Target: large ribosomal subunit protein eL38 from *Panagrolaimus*, possibly one domain of it: MCKSRISNMPREVKEVKEFLILSRRKDAKYVTVKQNPDNVKFKLRCSKCLHTLVLKDKEKAGKFQSSLPKTLSIRYLK
Starting antibody Fv, with VH and VL each numbered sequentially from its own first residue: VH: QVQLKESGPGLVAPSQSLSITCTVSGLSSTGYQMNWVRQPPGKGLEWLGMIDANGETIYNSTLKSRLSISKDNSKSQIFLKMNSLQTIDDARYYCVRVNILKHLEMYWGQGTLVTVSA VL: QAVVTQESALTTSPGETVTLTCRSSTGAVGEQHNVNWVQEKPDHLFTGLIGAAGKRFPGVPARFSGSLIGDKAALTITGAQTEDEAIYFCALEYKSRWVFGGGTKLTVL

In silico complex, binder last:
């Protein structure tokens, strides 16, 4: 549950469809992408919460990223 | 390996339309963006627009009214159409493929030269 | 409209370290930009060098590295070689739109 605009508590989102719905909210600001050896993490910054989706299949992650809104800023981490 | 080849008309009369085909060969991922870029003679690069694997397009805002990007997945082809060409549109036109994760692959075609003869 | 500015020309020598920079007219280059570096060699041969998060594309020599320095993006060639003589473009990507810099002609003497 998101309580305030300064909360950075991460919430894991387990379903791709749920993450996509969240990414279309008016308060969605940007997505951060981290590619790890065994997974790809997507972190959606909203005003009050940080939503995290973890995908273990990198090809699936690429297909999923194509579905994010093009108006959403995407940041890449090392 | 992915290879890209642009095919265009070479010479175009002023005020006519340009059509360029980018043919993609080799193994490719499904998470990609195809970009169109041009380089006028002796000048730098200008981004024209993109189309992604889902068919969504974004265009350079200054050229948007003259541009159309489309694709035919069955032929592994991406198309650029530009209307109302003038001599300022003289350039080598490139298609550029990137993986959507943005660090795995970038491929450039060899480009095709388009000259608008006055 | 963003204008992306690069040094027009730089000269270096084999074995030297050289840094090319990429500046945006709209403000600091930062994490919100996906900064790409591309090499142009004769005849019209373009090769991607650096992509997201400063990572090299596969097959790119380790002497090439990408970073953010202050408010600019930077391409550093550590131990330049004569084959590195080329034109280098940065491309700033923001919300799926690209803006290219003017390119830097690197001479290796």
């Amino acid at each position: 549950m998101c309580k305030s605009r300064i909360s950075n508590m991460p919430r894991e989102v387990k379903e791709v469809k749920e993450f996509l719905i969240l990414s279309r909210r008016k308060d969605a600001k940007y997505v951060t992408v981290k590619q790890n050896p065994d997974n790809v993490k997507f972190k959606l910054r909203c005003s009050k919460c940080l939503h995290t989706l973890v995908l273990k299949d990198k090809e699936k992650a690429g297909k999923f990223q194509s579905s994010l809104p093009k108006t959403l800023s995407i940041r890449y981490l090392k | 390996q992915v290879q890209l080849k642009e095919s265009g008309p070479g010479l175009v009369a002023p005020s006519q339309s340009l059509s360029i085909t980018c043919t993609v060969s080799g193994l490719s991922s499904t998470g990609y963006q195809m970009n169109w870029v041009r380089q006028p003679p002796g000048k730098g690069l200008e981004w024209l627009g993109m189309i992604d694997a889902n068919g969504e397009t974004i265009y350079n805002s200054t050229l948007k009214s003259r541009l159309s990007i489309s694709k035919d997945n069955s032929k592994s082809q991406i198309f650029l159409k530009m209307n109302s060409l003038q001599t300022i549109d003289d350039a080598r036109y490139y298609c550029v493929r990137v993986n959507i994760l943005k660090h795995l692959e970038m491929y450039w075609g060899q480009g095709t030269l388009v000259t608008v003869s006055a | 409209q963003a204008v992306v500015t690069q040094e027009s020309a730089l000269t270096t020598s084999p074995g030297e370290t050289v840094t090319l920079t990429c500046r945006s007219s709209t403000g600091a280059v930062g994490e919100q930009h996906n900064v790409n570096w591309v090499q142009e060699k004769p005849d019209h041969l373009f090769t991607g060098l650096i992509g997201a998060a400063g990572k090299r594309f596969p097959g790119v020599p380790a002497r090439f590295s990408g970073s953010l320095i202050g408010d600019k993006a930077a391409l550093t060639i550590t131990g330049a070689q004569t084959e590195d003589e080329a034109i280098y473009f940065c491309a700033l990507e923001y919300k799926s739109r690209w803006v290219f810099g003017g390119g830097t002609k690197l001479t290796v003497l």

The structures and outcomes below are a prediction model's view of the interface, not laboratory results.

Introduced into the starting design, VL S96->N was predicted to produce no net change in binding to the target. Position 96 is in CDR-L3, where the original serine made only slight contact with target K70. The asparagine did the same. One small polar side chain had replaced another at the margin of the site, which probably explains the level result. The change was not kept.

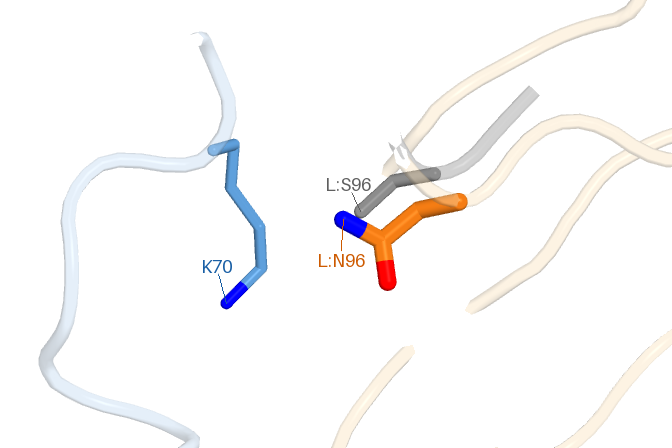
VL S96->N beside target K70, with the old side chain in gray, the new one in orange and the target in blue. These views use one predicted model apiece and draw its polar contacts as dashes; the text counts only contacts that most of the models share.

With VH I58->K, binding was expected to decrease relative to the best design so far, which was still the starting one. I58 is in CDR-H2 and rested its nonpolar side chain against target K70. With lysine there, the model no longer settled on a reliable placement for the residue. Two positive charges would have faced each other, and that repulsion is the likely cause. I58 was retained.

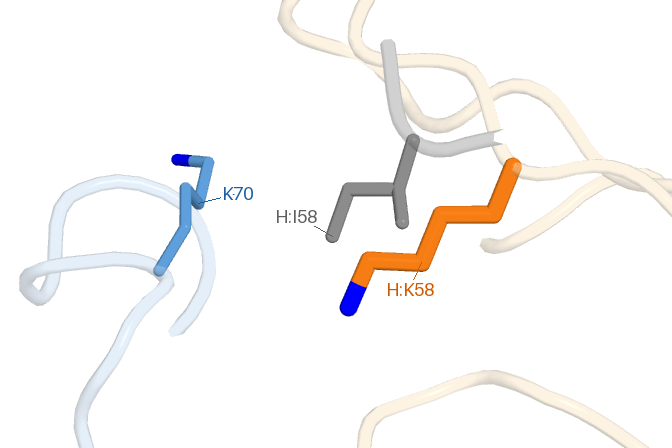
VH I58->K in CDR-H2, with target K70.

The VH M50->E mutant looked like a wash in the predictions. M50, also in CDR-H2, had only grazed target K70, whereas E50 formed a salt bridge with it. In the same model, VH E56 lost its own salt bridge to K70, so one acidic partner may simply have replaced another. Elsewhere, VH T30 gained a hydrogen bond to target E59 and the VL N34 side chain gained one to the backbone of I74, while VH H103 lost its contact with Q35. The starting design remained the best.

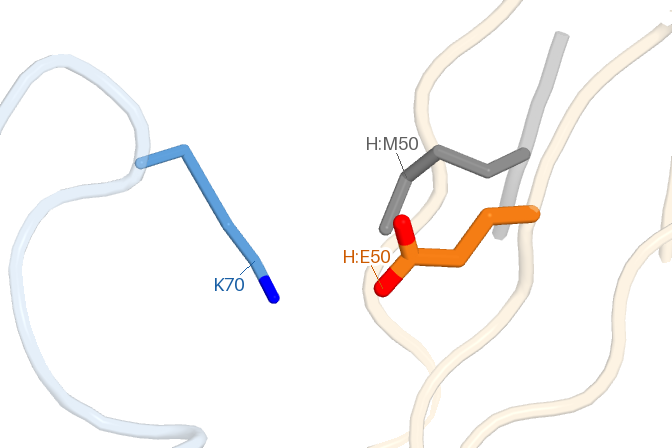
VH M50->E in CDR-H2, with target K70.

VH H103->V, in CDR-H3, was predicted to have a neutral influence on binding to the target. H103 had lain against target Q35 and hydrogen-bonded to it. Valine cannot make that side-chain bond, and it rested on Y76 instead. VH L101 gained contact with target A61, but VH I100 lost G62, and both VH K102 and VL A53 lost Y76. The new nonpolar contact may have offset the lost polar one. The change was not carried forward.

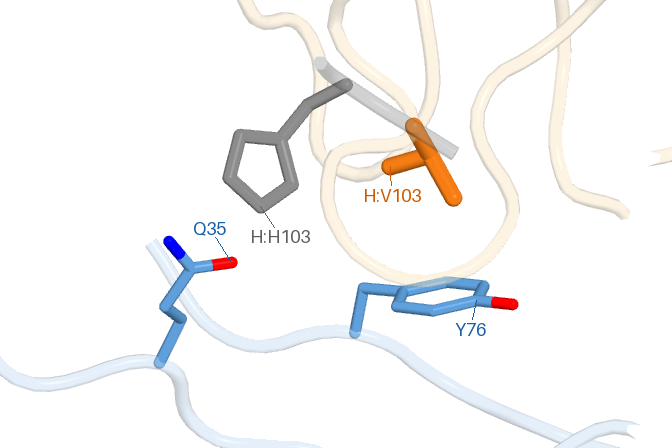
VH H103->V in CDR-H3, with target Q35 and Y76.

Introduced into the same design, VL A53->L was predicted to produce a large loss in binding to the target. A53 is in CDR-L2, where its small side chain touched target Y76, L77 and K78 together. The model could not place the leucine with any confidence. Leucine is also nonpolar but much bulkier, so the likely problem was a lack of room. The alanine stayed.

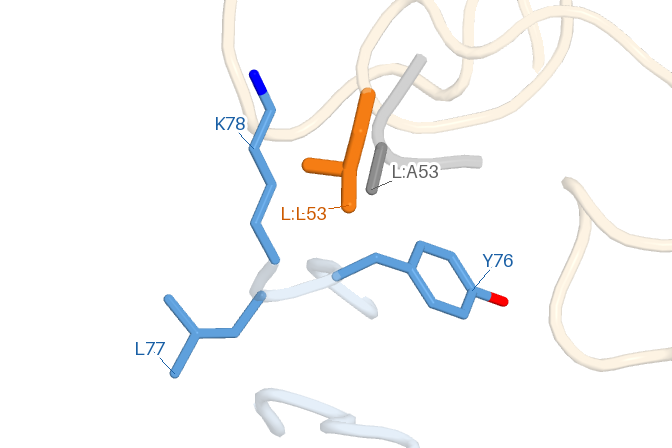
VL A53->L in CDR-L2, with target Y76, L77 and K78.

With VL Y94->H, binding was expected to increase relative to the best design so far. Position 94 is in CDR-L3, at the edge of the interface. Tyrosine touched target S73 only lightly, and so did histidine. No other contact changed, so the contacts do not explain the gain. H94 was carried into every later mutant.

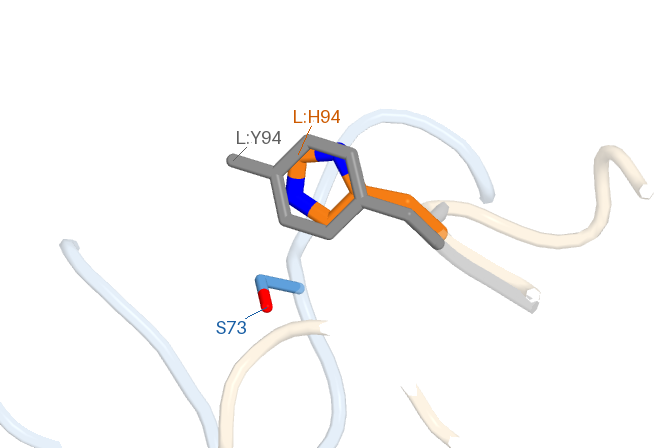
VL Y94->H in CDR-L3, with target S73.

The VL Q32->V mutant looked like a step backward, as modelled. Q32 is in CDR-L1 and made slight contact with target S73 and R75, which V32 preserved. VL H94 even gained a hydrogen bond to S73, yet the prediction still fell. Valine lacks glutamine's polar amide, which may matter beside a serine and an arginine, but such light contacts make this a tentative reading. Q32 was kept.

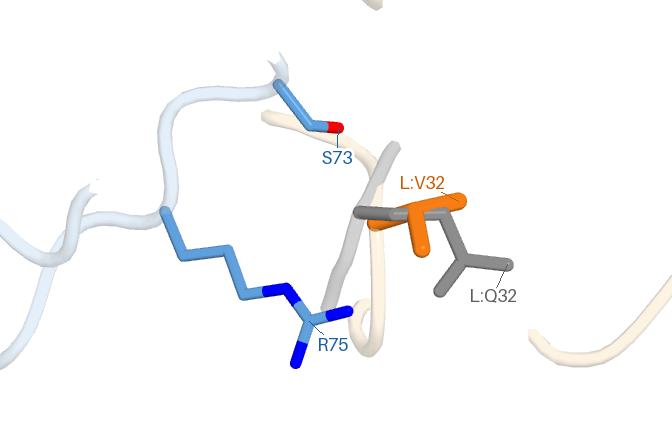
VL Q32->V in CDR-L1, with target S73 and R75.

VH A53->I, in CDR-H2, was predicted to favor binding to the target. The alanine had no steady contact with eL38, while the isoleucine just reached target S66. A larger nonpolar side chain can cover more surface, which may have helped, although so slight a contact explains the gain only in part. I53 joined VL H94 in the best design so far.

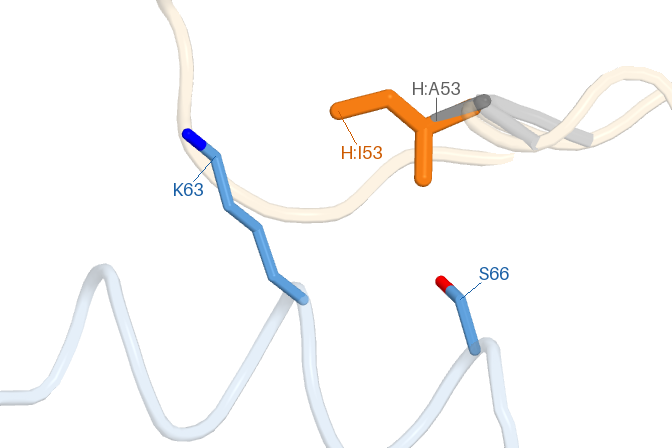
VH A53->I in CDR-H2, with target K63 and S66.

Introduced into this updated design, VL S96->N was again predicted to produce no net change in binding to the target. This time the asparagine side chain hydrogen-bonded to the backbone of target K70, where serine had made only slight contact. A single polar contact at the edge of the site was apparently too little to shift the prediction. S96 remained.

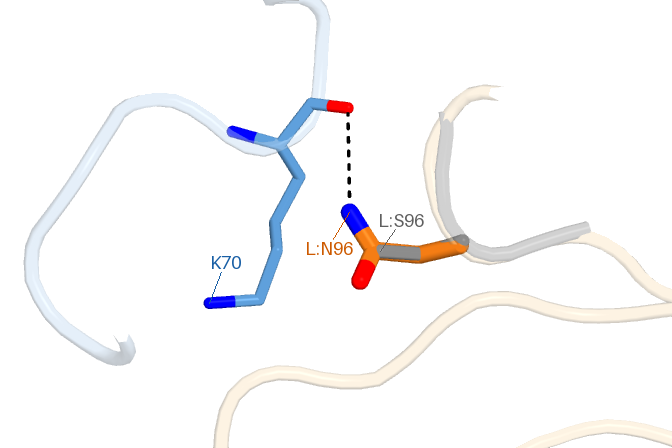
VL S96->N in the updated design, with target K70.

With VH K102->P, binding was expected to increase relative to the best design so far. K102, in CDR-H3, had rested against target Y76. P102 instead lay against K58 and E59, and its backbone hydrogen-bonded to Q35. The surrounding contacts shifted too: VH T30 gained a hydrogen bond to E59, VH I100 gained contact with Y76 and VH L101 with Q35, while the I100 backbone lost its hydrogen bonds to Q65 and Y76. Proline is compact and uncharged, which probably suited the surface around K58 better than another lysine. P102 was carried forward with VH I53 and VL H94.

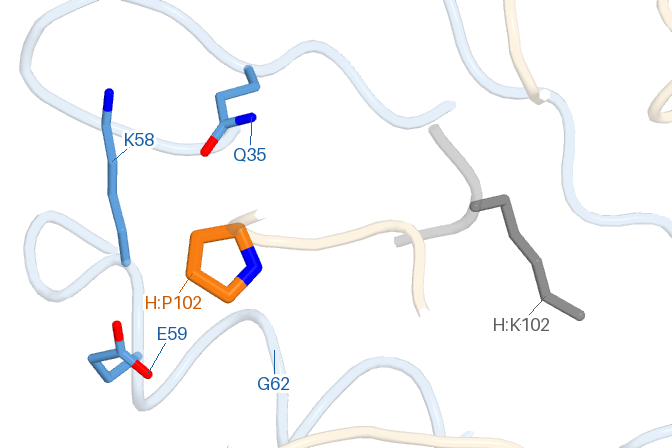
VH K102->P in CDR-H3, with the old binder laid onto the new pose and target Q35, K58, E59 and G62 drawn.

The VL S96->N mutant, tried now alongside P102, looked like a wash in the predictions. Both serine and asparagine rested against target K70, and the asparagine side chain added a hydrogen bond to the K70 backbone. VH D52 also gained contact with K70. Against that, VH E56 lost its salt bridge to K70, and VL K95 lost a hydrogen bond to the T71 backbone and its contact with L72. These gains and losses may have balanced. S96 stayed.

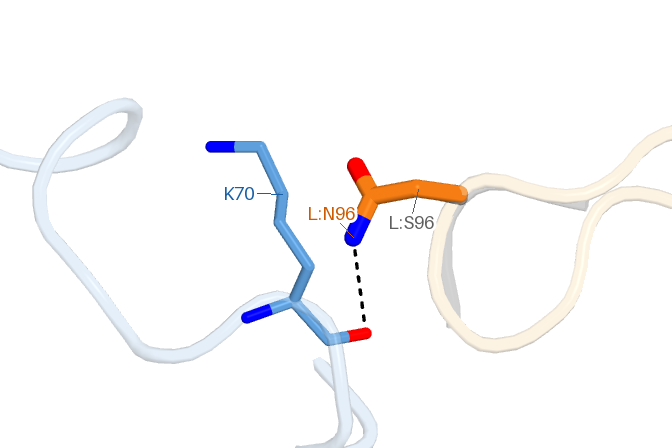
VL S96->N in the design carrying VH P102, with target K70.

VH P102->Q was predicted to disfavor binding to the target. Q102 kept the backbone hydrogen bond to target Q35 but lost the contact with K58 and E59. Nearby, VH S29 replaced T30 as the hydrogen-bonding partner of E59, I100 moved from Y76 to Q65, and L101 exchanged its side-chain contact with Q35 for a backbone hydrogen bond. Glutamine is uncharged, so removing lysine's charge cannot be the whole benefit of P102; the compact nonpolar contact with K58 and E59 probably counted as well. Proline was retained.

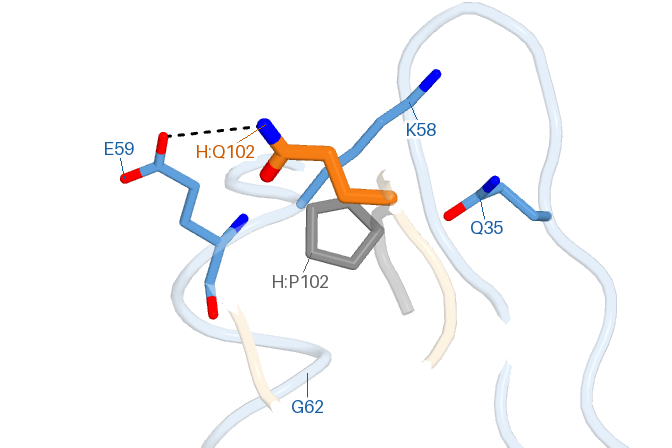
VH P102->Q in CDR-H3, with target Q35, K58, E59 and G62.

Introduced into the best design so far, VH I58->V was predicted to produce no net change in binding to the target. Valine is slightly smaller but still nonpolar, and it kept the contact with target K70, which probably explains the tolerance. Around it, VH D52 gained contact with K70 and VH N54 a hydrogen bond to S67. VH E56 lost its salt bridge to K70, and VL K95 lost its hydrogen bond to the T71 backbone and its contact with L72. I58 stayed.

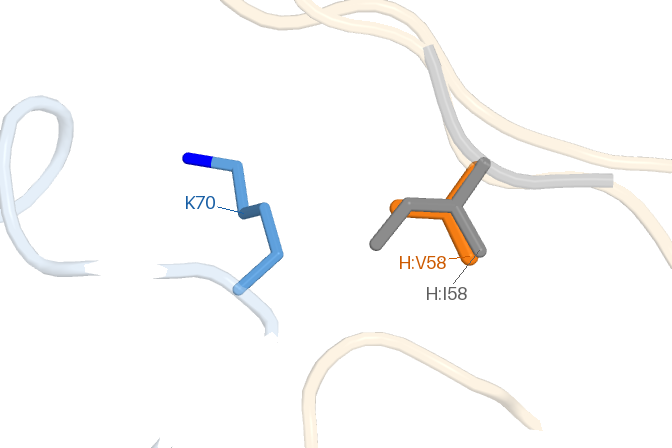
VH I58->V in CDR-H2, with target K70.

With VH E105->Q, binding was expected to stay level with the best design so far. Position 105 is in CDR-H3 but had no steady contact with eL38 before or after the change, so losing its negative charge probably mattered little. Elsewhere, VH N54 gained a hydrogen bond to target S67, while VH L101 and VL N34 lost contact with Y76. E105 was left in place.

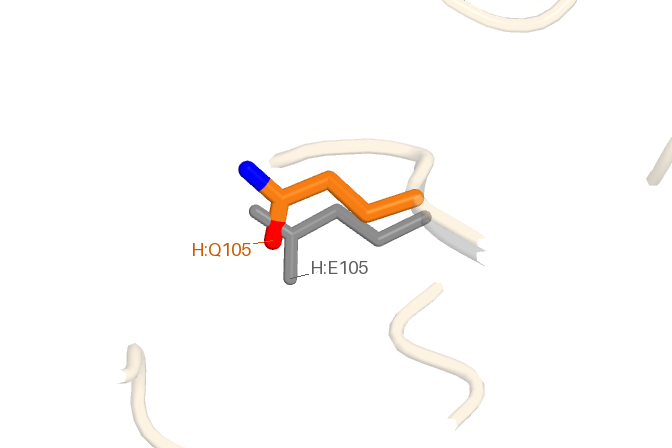
VH E105->Q in CDR-H3, where no target residue is close enough to be drawn.

The VH T30->R mutant looked like a wash, as modelled. T30, in CDR-H1, hydrogen-bonded to target E59 and rested against K63. R30 kept only the K63 contact. Arginine's positive charge could be drawn to E59 but repelled by K63, which may be why the two residues came out even. Threonine remained.

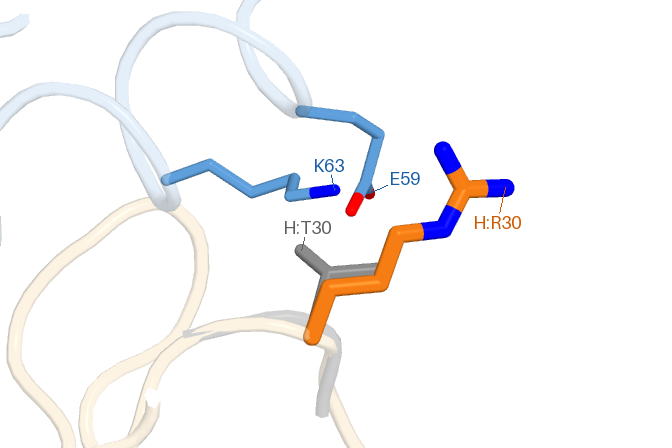
VH T30->R in CDR-H1, with target E59 and K63.

VL N34->I, in CDR-L1, was predicted to have a neutral influence on binding to the target. Both side chains lay against target Y76, so contact with that aromatic ring probably mattered more than the asparagine's polarity. VL K95 lost its contact with S73 in the same model. N34 was kept.

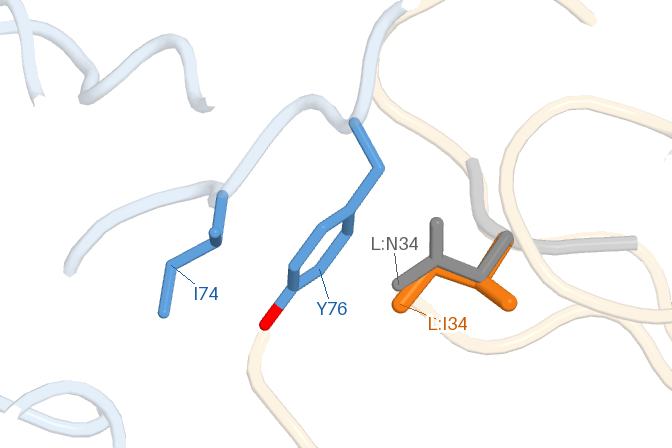
VL N34->I in CDR-L1, with target I74 and Y76.

Introduced into the best design so far, VH I100->V was predicted to produce no net change in binding to the target. Position 100 is in CDR-H3, and both residues rested against target Y76. Valine is smaller but equally nonpolar, which fits the level result. VH L101 gained contact with V33, while VL K95 lost its hydrogen bond to the T71 backbone and its contacts with L72 and S73. I100 stayed.

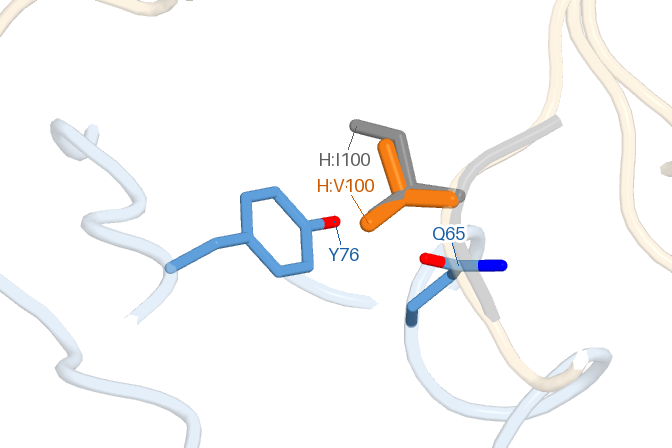
VH I100->V in CDR-H3, with target Q65 and Y76.

The best design overall therefore carried VH A53->I, VH K102->P and VL Y94->H, and it was predicted to bind far better than the starting design: VH: QVQLKESGPGLVAPSQSLSITCTVSGLSSTGYQMNWVRQPPGKGLEWLGMIDINGETIYNSTLKSRLSISKDNSKSQIFLKMNSLQTIDDARYYCVRVNILPHLEMYWGQGTLVTVSA VL: QAVVTQESALTTSPGETVTLTCRSSTGAVGEQHNVNWVQEKPDHLFTGLIGAAGKRFPGVPARFSGSLIGDKAALTITGAQTEDEAIYFCALEHKSRWVFGGGTKLTVL

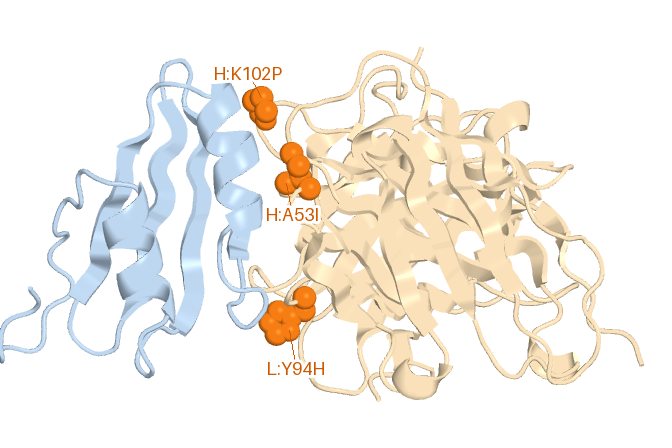
The whole final complex, with the target in pale blue, the binder in pale orange and the side chains that differ from the start as orange spheres.

The predictions favor a binder that meets eL38 at two main places. Around target K70, VH 58 should be nonpolar: isoleucine and valine were level, while lysine was worse. Acidic VH D52 and E56 suit K70's charge, though neither was varied, and the E56 salt bridge disappeared in several mutants that held level. Around target Y76, VL 53 should stay small, since leucine brought the largest predicted loss. VL 34 and VH 100 need only keep contact with Y76, and more than one side chain did so. At VH 102, beside K58 and E59, proline was favored over both lysine and glutamine. Isoleucine at VH 53 and histidine at VL 94 also helped, the latter for reasons the contacts do not show, and glutamine was favored over valine at VL 32. VL 96 and VH 30, 50, 103 and 105 tolerated the changes tried. The main things to avoid are a positive charge at VH 58 and added bulk at VL 53; a new hydrogen bond or salt bridge alone was no sign of a better prediction.